The target was the molybdopterin synthase sulfur carrier subunit from Verrucomicrobiota.

Target sequence: MKVTVKFWSYFRDFTECNETSLEVDDGATLGDLHSAVMEQFPKLAEMNNSTLKAVGVDYQTDDFVLSDGDEISLFPPVQGG

Starting antibody Fv, numbered sequentially along each chain: VH: QVQLVQSGAEVKKPGSSVKVSCKASGGIISDLNLSWVRQAPGQGLEWMGWIVPRYGIANYAQKFQGRVIITADESSNTAYMELNSLKSEDTAVYYCAKYSQNEELEGGELPAYWLDIWGQGTMVTVSS VL: DIVLTQTPLSLPVSLGDQASISCRSSQSLLDSIEPNVIHWYLQKPGQSPKLLIYKVSNRASGVPDRFSGSGSGTDFTLKISRVEAEDLGVYFCSQADFDHLVTFGAGTKLELK

Predicted structure:
Amino acid sequence: MKVTVKFWSYFRDFTECNETSLEVDDGATLGDLHSAVMEQFPKLAEMNNSTLKAVGVDYQTDDFVLSDGDEISLFPPVQGG
Amino acid sequence: QVQLVQSGAEVKKPGSSVKVSCKASGGIISDLNLSWVRQAPGQGLEWMGWIVPRYGIANYAQKFQGRVIITADESSNTAYMELNSLKSEDTAVYYCAKYSQNEELEGGELPAYWLDIWGQGTMVTVSS
Amino acid sequence: DIVLTQTPLSLPVSLGDQASISCRSSQSLLDSIEPNVIHWYLQKPGQSPKLLIYKVSNRASGVPDRFSGSGSGTDFTLKISRVEAEDLGVYFCSQADFDHLVTFGAGTKLELK
Repeated sequence: MKVTVKFWSYFRDFTECNETSLEVDDGATLGDLHSAVMEQFPKLAEMNNSTLKAVGVDYQTDDFVLSDGDEISLFPPVQGG
Repeated sequence: QVQLVQSGAEVKKPGSSVKVSCKASGGIISDLNLSWVRQAPGQGLEWMGWIVPRYGIANYAQKFQGRVIITADESSNTAYMELNSLKSEDTAVYYCAKYSQNEELEGGELPAYWLDIWGQGTMVTVSS
Repeated sequence: DIVLTQTPLSLPVSLGDQASISCRSSQSLLDSIEPNVIHWYLQKPGQSPKLLIYKVSNRASGVPDRFSGSGSGTDFTLKISRVEAEDLGVYFCSQADFDHLVTFGAGTKLELK
């Protein structure tokens, strides 16, 4: 199935794009997708545990099962003191 | 608590440049995300850009693109904003400010961002 | 790009009055992932702005409970139940988007009649 991944803020600098399409296996989870994104964009792997993820307009956990045509947003952390 | 301490006031001629510093105290600059905001006399707040010092990545408001350079130096624990080709309209107080966000996202909450700590401001006066 | 419209721009009060300041965002409607929260800053005379309210209704540390924020969608309100002298200054509403671009309202000057 195909999904769209959108990059926000300084993640766009790491990926050099605003968004990308990925093919994932049917029944793939948001966590599976995140792993595939980090394989395609290795600079993102430095932030893997700090990356916030939404499907459509909702924050979701890594266990969320994706559907064909889903739009995923990846948000970088704001580092704070 | 981290504090942001800015350089002193400056008087500049049109066509010159200014470089304002913002030193982190009680924290490490590479642990922060920072914004630069200016305020002309009697006016509101105008966002200029942000920097992520850890990665050396900056982004600028379209109005300032090509005239502003925002940098950070980890060794001096200091961020800088340089504004080139100064005009009288650039007379303002310049602030650096630290981003914060909701640290724990519960119940499907999306991230939200705000500026929780501000420097004391640096007055830049551009006059002939 | 979002625009925040504050009303009124000037709010003359007597000490002890209730005060209400409105912030309206230009992007109310739907269809895309958007942060639908705003924040409030107070700038007292001669000072830097300071965080007053974050995420619509949460008071920053040290902010008295006479300050309250509310709203949703496009319409947000800051209320002061009883204005005190230390409350005078300029109030700004603000939003940061998911690209960390920051927008400010034009400000509301709370001043004595």

Every structure described here, and every gain or loss in binding, was computed rather than measured.

## Mutant 1: heavy-chain P111V

Heavy-chain P111, in CDR-H3, packed against the target's L52 and F75. The change P111V was predicted to hurt binding relative to the starting design, which remained the reference (the best design so far).

Valine only grazed the target's Y59 and F75, and light-chain D99 lost its packing against the target's W8. Proline restricts the backbone, so it may have held the loop against this hydrophobic patch in a way that valine could not.

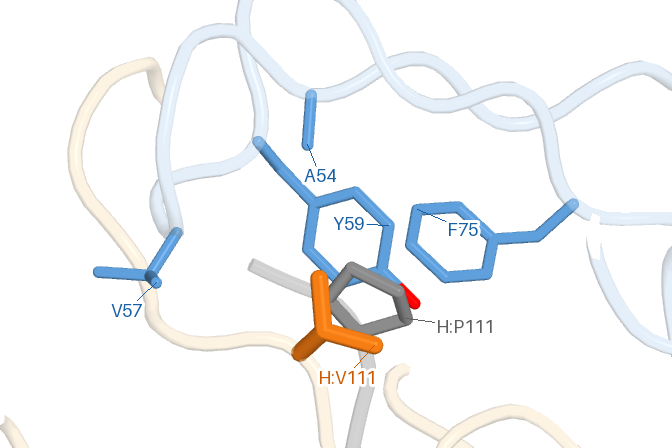
Heavy-chain P111V near the target's A54, V57, Y59 and F75, with the old binder laid onto the new pose, the old side chain gray, the new one orange and target residues blue. Only one of the repeated predictions is pictured each time, with dashes for its possible hydrogen bonds; the text follows the consensus of the predictions, so the two can differ.

## Mutant 2: heavy-chain D31T + P111F + Y113L

Heavy-chain D31, in CDR-H1, brushed the target's tail, Q79 to G81. In CDR-H3, P111 lay against the target's L52 and F75, and Y113 against its V78. When these changes entered the reference, predicted binding weakened.

T31 packed on the target's Q79, F111 on L52 and Y59, and L113 still on V78. Heavy-chain Q101 and light-chain I33 gained packing, while light-chain D99 left the target's W8. Replacing the proline may again have been costly, but no single change could be blamed.

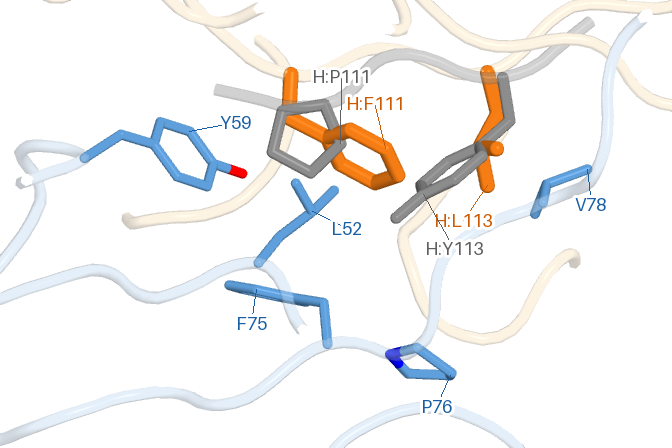
Heavy-chain P111F + Y113L with the target's L52, Y59, F75, P76 and V78.

## Mutant 3: light-chain F98L

Light-chain F98, in CDR-L3, rested against the target's W8 and F75. With F98L, the antibody was expected to grip the target more loosely than the reference did.

Leucine touched the same residues, so the contacts alone did not explain the drop. Its shorter, branched side chain may have fitted less closely against the aromatic rings.

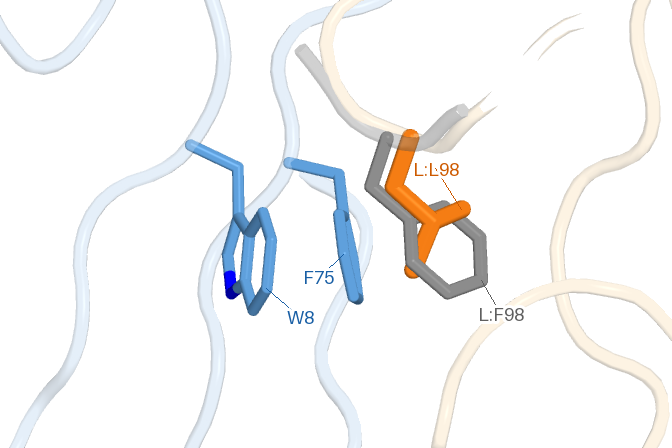
Light-chain F98L beside the target's W8 and F75.

## Mutant 4: heavy-chain Y55D

Heavy-chain Y55, in CDR-H2, packed on the target's Y10, F14 and M47. With Y55D in place, the antibody was predicted to bind far worse.

The mutant could not be placed on the target with confidence. Aspartate probably suited the site poorly because it put a short, charged group against a hydrophobic surface and near the target's acidic E46.

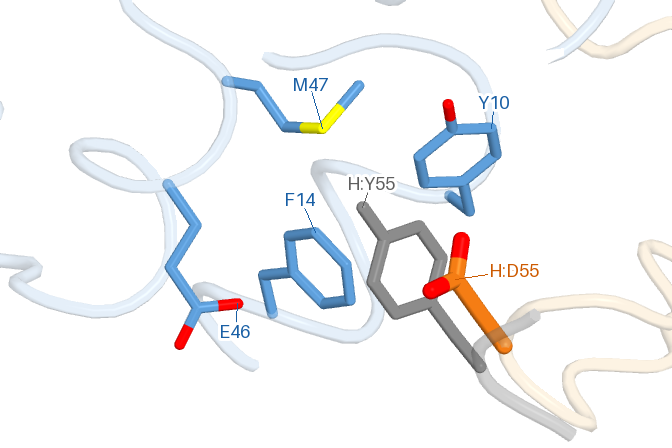
Heavy-chain Y55D with the target's Y10, F14, E46 and M47.

## Mutant 5: heavy-chain Y55F + S100G + L110A

Heavy-chain Y55 covered the target's Y10, F14 and M47. In CDR-H3, S100 skimmed the target's V78 and L110 packed on its Y59. Together, the changes greatly weakened the modelled interaction.

Each new residue kept its predecessor's partners, although heavy-chain P111 shifted from the target's F75 to Y59 and light-chain D99 came off W8. A missing hydroxyl at 55, a more flexible backbone at 100 or less hydrophobic surface at 110 could each have contributed.

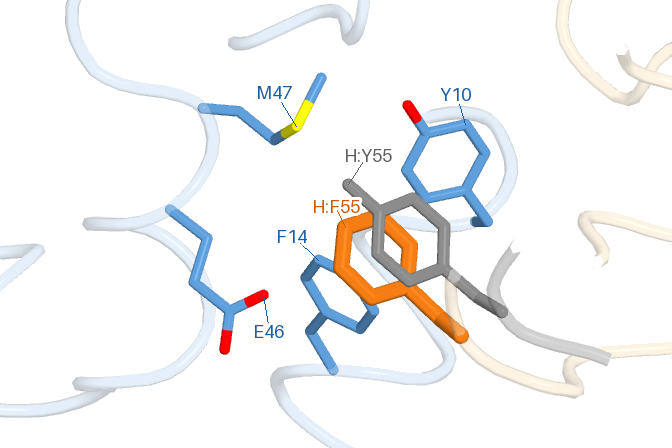
Heavy-chain Y55F with the target's Y10, F14, E46 and M47.

## Mutant 6: heavy-chain N33Y + Y55I + L110R

Heavy-chain N33, in CDR-H1, touched the target's V78, while Y55 met its Y10, F14 and M47, and L110 its Y59. In the predictions, this combination hurt binding.

Y33 hydrogen-bonded to the target's Y10 and the backbone of P77, packing against both as well as V78. R110 stayed on the target's Y59, but I55 no longer reached M47, and light-chain D99 lost W8. Whatever the new tyrosine offered was apparently outweighed, perhaps by the loss of the ring at 55.

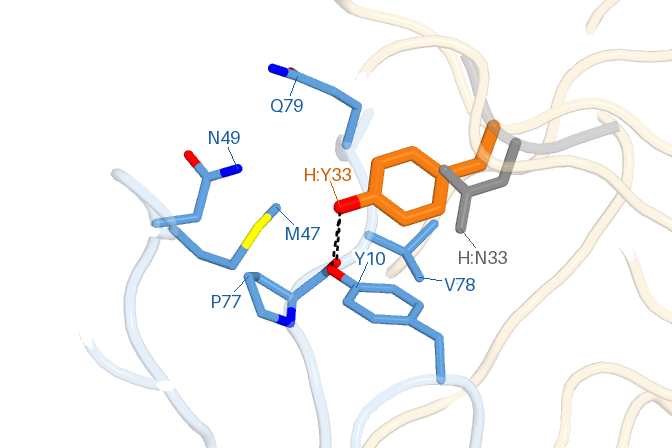
Heavy-chain N33Y among the target's Y10, M47, N49, P77, V78 and Q79.

## Mutant 7: heavy-chain D31Y + L32N + light-chain F98M

Heavy-chain D31 and L32 made only glancing contact with the target's tail, and light-chain F98 packed on its W8 and F75. When these changes were introduced, predicted binding improved, and the mutant became the reference.

Y31 packed on the target's G80 and G81 and formed a backbone-to-backbone hydrogen bond with G80. N32 made little contact, and M98 kept the phenylalanine's partners. Heavy-chain N33 gained a backbone hydrogen bond with the target's V78, and heavy-chain S100 and Q101 bonded to Q79, though P111 lost F75.

Glycine leaves its backbone exposed for a flat ring to lie against. A better hold on the tail was therefore a plausible explanation, but none of the changes was tested alone.

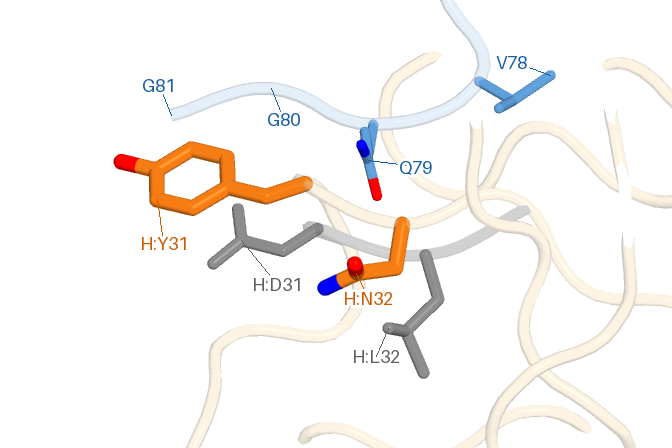
Heavy-chain D31Y + L32N along the target's V78, Q79, G80 and G81.

## Mutant 8: heavy-chain W50T + E106L + G108M

Heavy-chain W50, in CDR-H2, packed on the target's Y10. In CDR-H3, E106 grazed the target's Y59 and G108 shared a backbone hydrogen bond with it. Once these changes were made, the computed grip was far looser than the reference's.

No reliable binding arrangement emerged. Threonine removed a broad aromatic surface, and methionine may have prevented a backbone shape that glycine allowed.

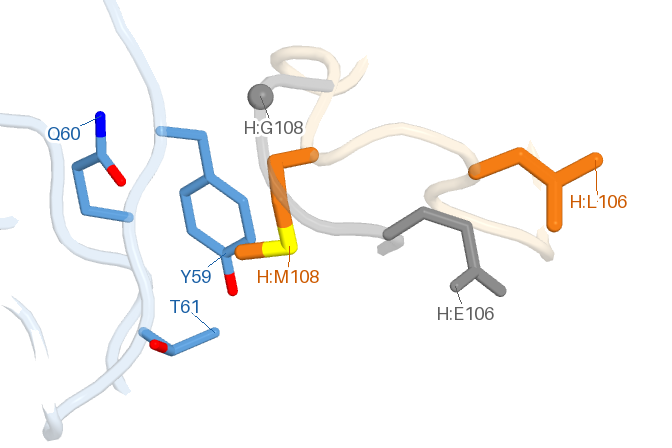
Heavy-chain E106L + G108M near the target's Y59, Q60 and T61.

## Mutant 9: heavy-chain E109D

Heavy-chain E109, in CDR-H3, made only faint contact with the target's Y59. With E109D in place, the antibody was predicted to bind better, and this mutant was carried forward as the reference.

D109 had no lasting contact with the target, so the contacts did not account for the gain. Aspartate kept the charge on a shorter side chain and may have favored a useful loop shape.

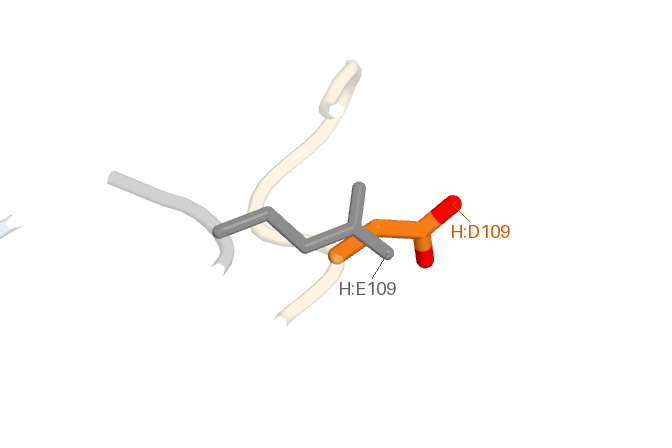
Heavy-chain E109D, with no target residue close enough to be drawn.

## Mutant 10: heavy-chain N33S + light-chain S32F + E34N

Heavy-chain N33 packed on the target's V78 and bonded to it through the backbone. In CDR-L1, light-chain S32 and E34 brushed the target's V57 and W8, respectively. These changes sharply weakened the predicted interaction.

S33 kept its hold on the target's V78 and added a hydrogen bond, but neither new light-chain residue made steady contact. Heavy-chain Q101 lost its backbone bond to the target's Q79, and light-chain H100 its packing on S9. The cost may thus have arisen indirectly, through neighboring loops.

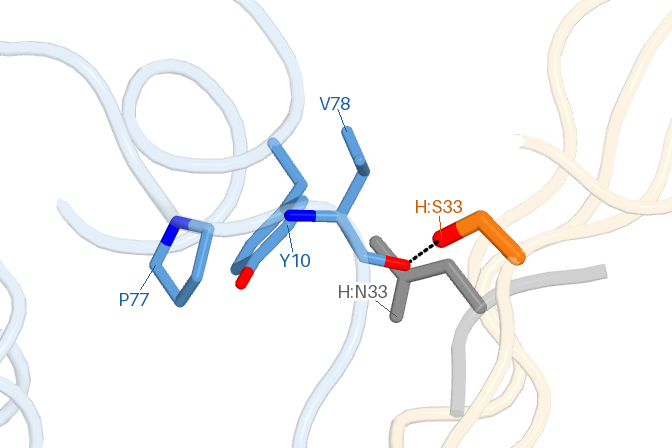
Heavy-chain N33S with the target's Y10, P77 and V78.

## Mutant 11: light-chain H100K

Light-chain H100, in CDR-L3, hydrogen-bonded to the target's S9 and packed on S9 and V78. H100K was computed to hurt binding severely.

The model could not settle on a convincing complex. Histidine offers a compact ring that both packs and hydrogen-bonds, and a long, charged lysine probably could not fill both roles here.

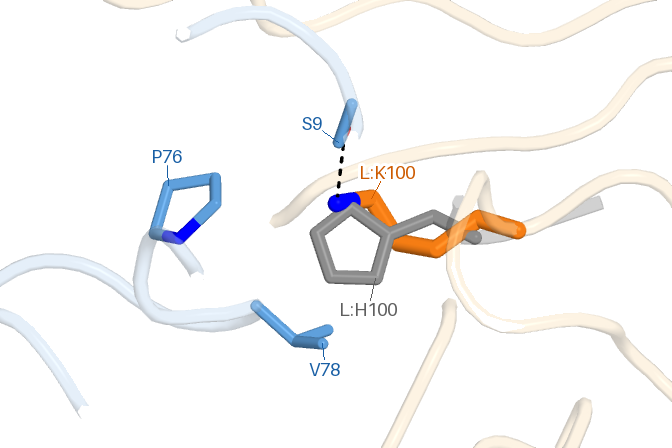
Light-chain H100K with the target's S9, P76 and V78.

## Mutant 12: heavy-chain Y31N + light-chain E34N + M98L

Heavy-chain Y31 lay on the target's G80 and G81, with a backbone bond to G80. Light-chain E34 skimmed the target's W8, and M98 packed on W8 and F75. When these changes entered the reference, predicted binding fell steeply.

N31 retained the target's G80 but lost G81, N34 had no steady partner, and L98 kept W8 and F75. Heavy-chain K98 gained a hydrogen bond to the target's Q79, and heavy-chain P111 regained F75. Thinner coverage of the tail may have mattered, as may leucine at light-chain 98, which had already fared worse than phenylalanine.

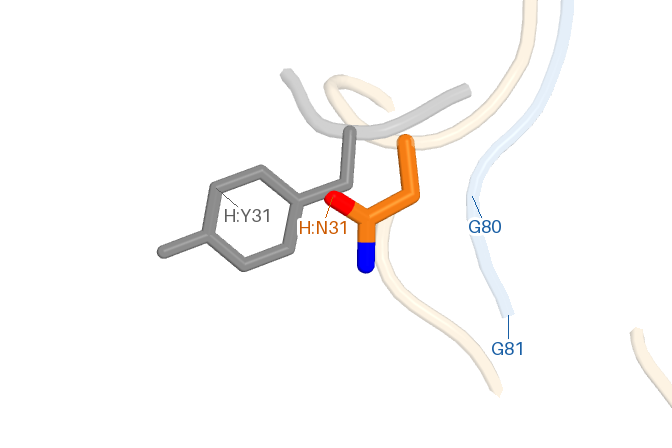
Heavy-chain Y31N beside the target's G80 and G81.

## Mutant 13: heavy-chain L110K + light-chain I33D + D99T

Heavy-chain L110 packed on the target's Y59. Light-chain I33 sat against the target's W8, A54 and F75, with a backbone bond to Y59. Light-chain D99 formed a salt bridge with the target's R12 and bonded to the backbone of S9. With these changes, the antibody was expected to hold the target much more loosely.

Its position on the target was left uncertain. The mutant put charges at hydrophobic contacts and removed the charge from a salt bridge, any of which could have been damaging.

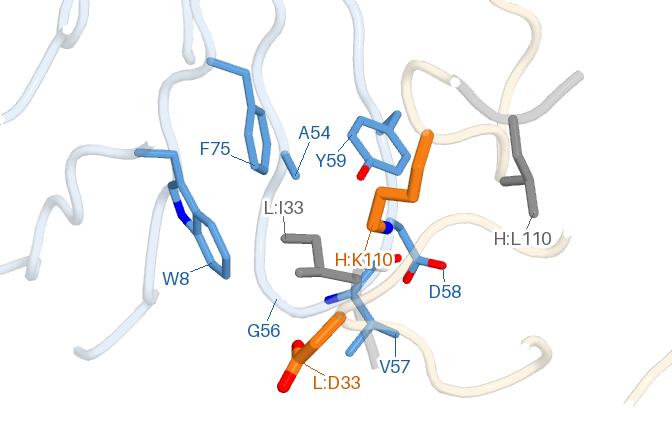
Light-chain I33D + heavy-chain L110K, laid onto the earlier design's pose, near the target's W8, A54, V57, Y59 and F75.

## Mutant 14: light-chain D99G

Light-chain D99 paired with the target's R12 and hydrogen-bonded to the backbone of S9. With D99G alone, the antibody was predicted to bind far worse.

Glycine only grazed those residues. Heavy-chain contacts also shifted, with Y31 leaving the target's G81 and W50 leaving Y10, while Y55 picked up Y10. The likeliest cause was the missing carboxylate, which had both matched the arginine's charge and accepted a backbone hydrogen bond.

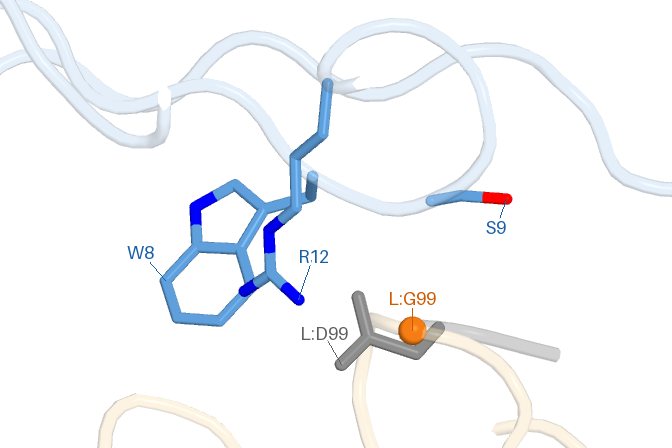
Light-chain D99G with the target's W8, S9 and R12.

## Mutant 15: heavy-chain Y55M + Y99S + Q101E

In the reference, heavy-chain Y55 packed on the target's F14, E46 and M47 and hydrogen-bonded to E46. Heavy-chain Y99 packed on the target's V78, and Q101 both packed against and bonded to V78 and Q79. The changes greatly weakened the computed interaction.

M55 lost the target's E46, S99 made only slight contact, and E101 held P77 and V78 but released Q79. Heavy-chain Y31 also stopped packing on the target's terminal glycines. Glutamate lacks glutamine's side-chain hydrogen-bond donor, which may have loosened the tail, although the loss of either tyrosine could also have counted.

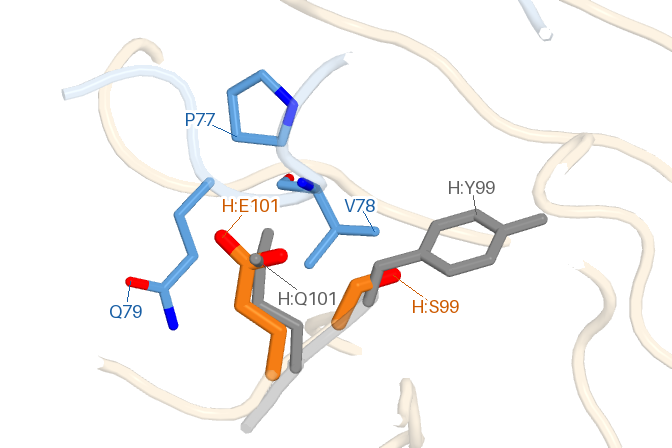
Heavy-chain Y99S + Q101E with the target's P77, V78 and Q79.

## Mutant 16: heavy-chain Y31N + N33E + light-chain S32I

Heavy-chain Y31 and N33 held the target's G80 and V78, respectively, by packing and backbone bonds, and Y31 also covered G81. Light-chain S32 brushed the target's V57. In the predictions, these changes hurt binding badly.

The backbone bonds survived, E33 still packed on the target's V78, and I32 remained marginal. However, N31 packed on neither glycine, heavy-chain Q101 lost part of its hold on the target's Q79, and Y55 lost its bond to E46. This suggested that backbone bonding needed support from side-chain packing.

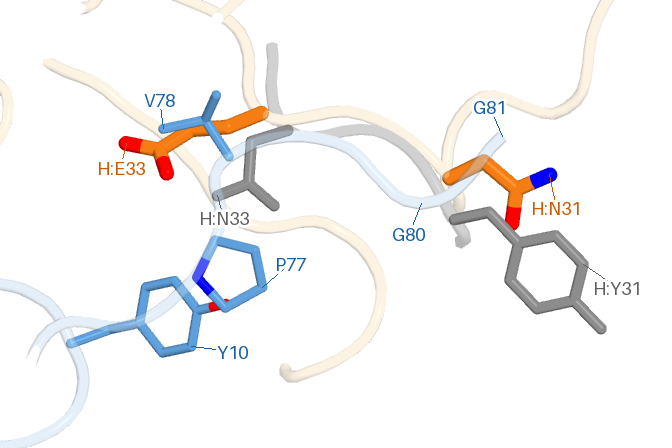
Heavy-chain Y31N + N33E with the target's Y10, P77, V78, G80 and G81.

## Mutant 17: heavy-chain I57L + S100H + Y113R

Heavy-chain I57, in CDR-H2, packed on the target's Y10, D13 and F14. S100 lightly touched the target's V78 and Q79, and Y113 packed on V78. When these changes were introduced, predicted binding dropped far below that of the reference.

No trustworthy complex was obtained. Crowding by histidine, a charge beside the target's V78 or altered branching at 57 were all possible causes.

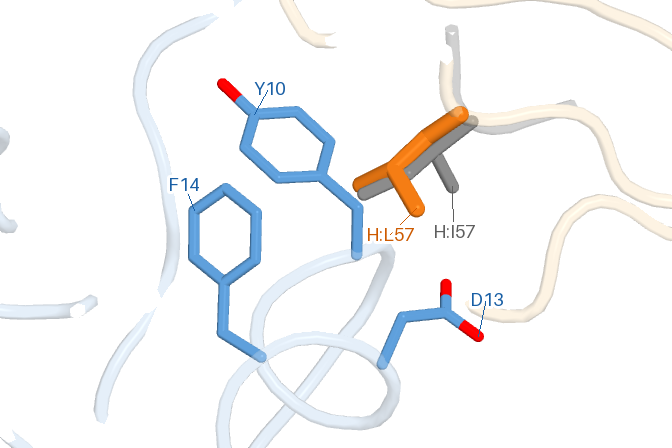
Heavy-chain I57L with the target's Y10, D13 and F14.

## The resulting design

The best design was mutant 9, carrying heavy-chain D31Y + L32N + E109D and light-chain F98M. It was predicted to bind far better than the starting antibody, and its interface was modelled with confidence.

Final sequence: VH: QVQLVQSGAEVKKPGSSVKVSCKASGGIISYNNLSWVRQAPGQGLEWMGWIVPRYGIANYAQKFQGRVIITADESSNTAYMELNSLKSEDTAVYYCAKYSQNEELEGGDLPAYWLDIWGQGTMVTVSS VL: DIVLTQTPLSLPVSLGDQASISCRSSQSLLDSIEPNVIHWYLQKPGQSPKLLIYKVSNRASGVPDRFSGSGSGTDFTLKISRVEAEDLGVYFCSQADMDHLVTFGAGTKLELK

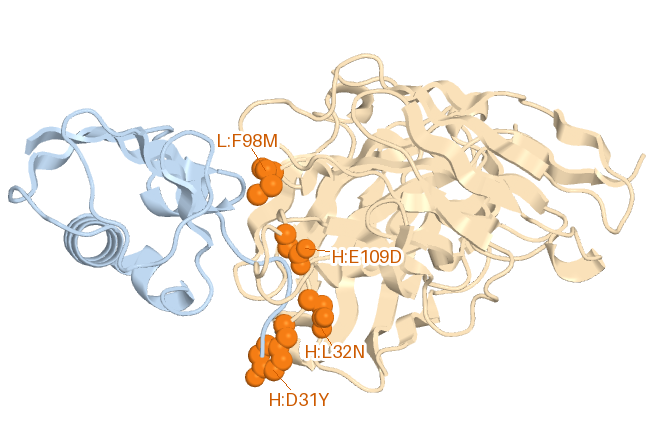
The whole final complex, with the target pale blue, the binder pale orange and side chains that differ from the start shown as orange spheres.

## What the predictions favored

The predictions favored a close hold on the target's tail, V78 to G81. Heavy-chain Y31 laid a ring over the glycines, N33 and Q101 supplied hydrogen bonds, and Y99 and Y113 packed around V78.

Elsewhere, they favored well-fitted hydrophobic side chains. Heavy-chain W50, V52, Y55 and I57 covered the target's helical patch of Y10, F14 and M47, with Y55 also bonding to E46. Heavy-chain L105, L110 and P111 met the target's L52 and Y59, while light-chain I33 and M98 met W8 and F75. At the target's S9 and R12, the preference was polar and specific: aspartate at light-chain 99 and histidine at 100. Aspartate was also preferred to glutamate at heavy-chain 109, despite making no steady contact.

The clearest changes to avoid, each tested alone, were aspartate at heavy-chain 55, glycine at light-chain 99 and lysine at light-chain 100, followed by valine at heavy-chain 111 and leucine at light-chain 98. Combined mutants added a less certain warning against removing aromatic rings or placing charges on hydrophobic patches, even when new contacts appeared elsewhere.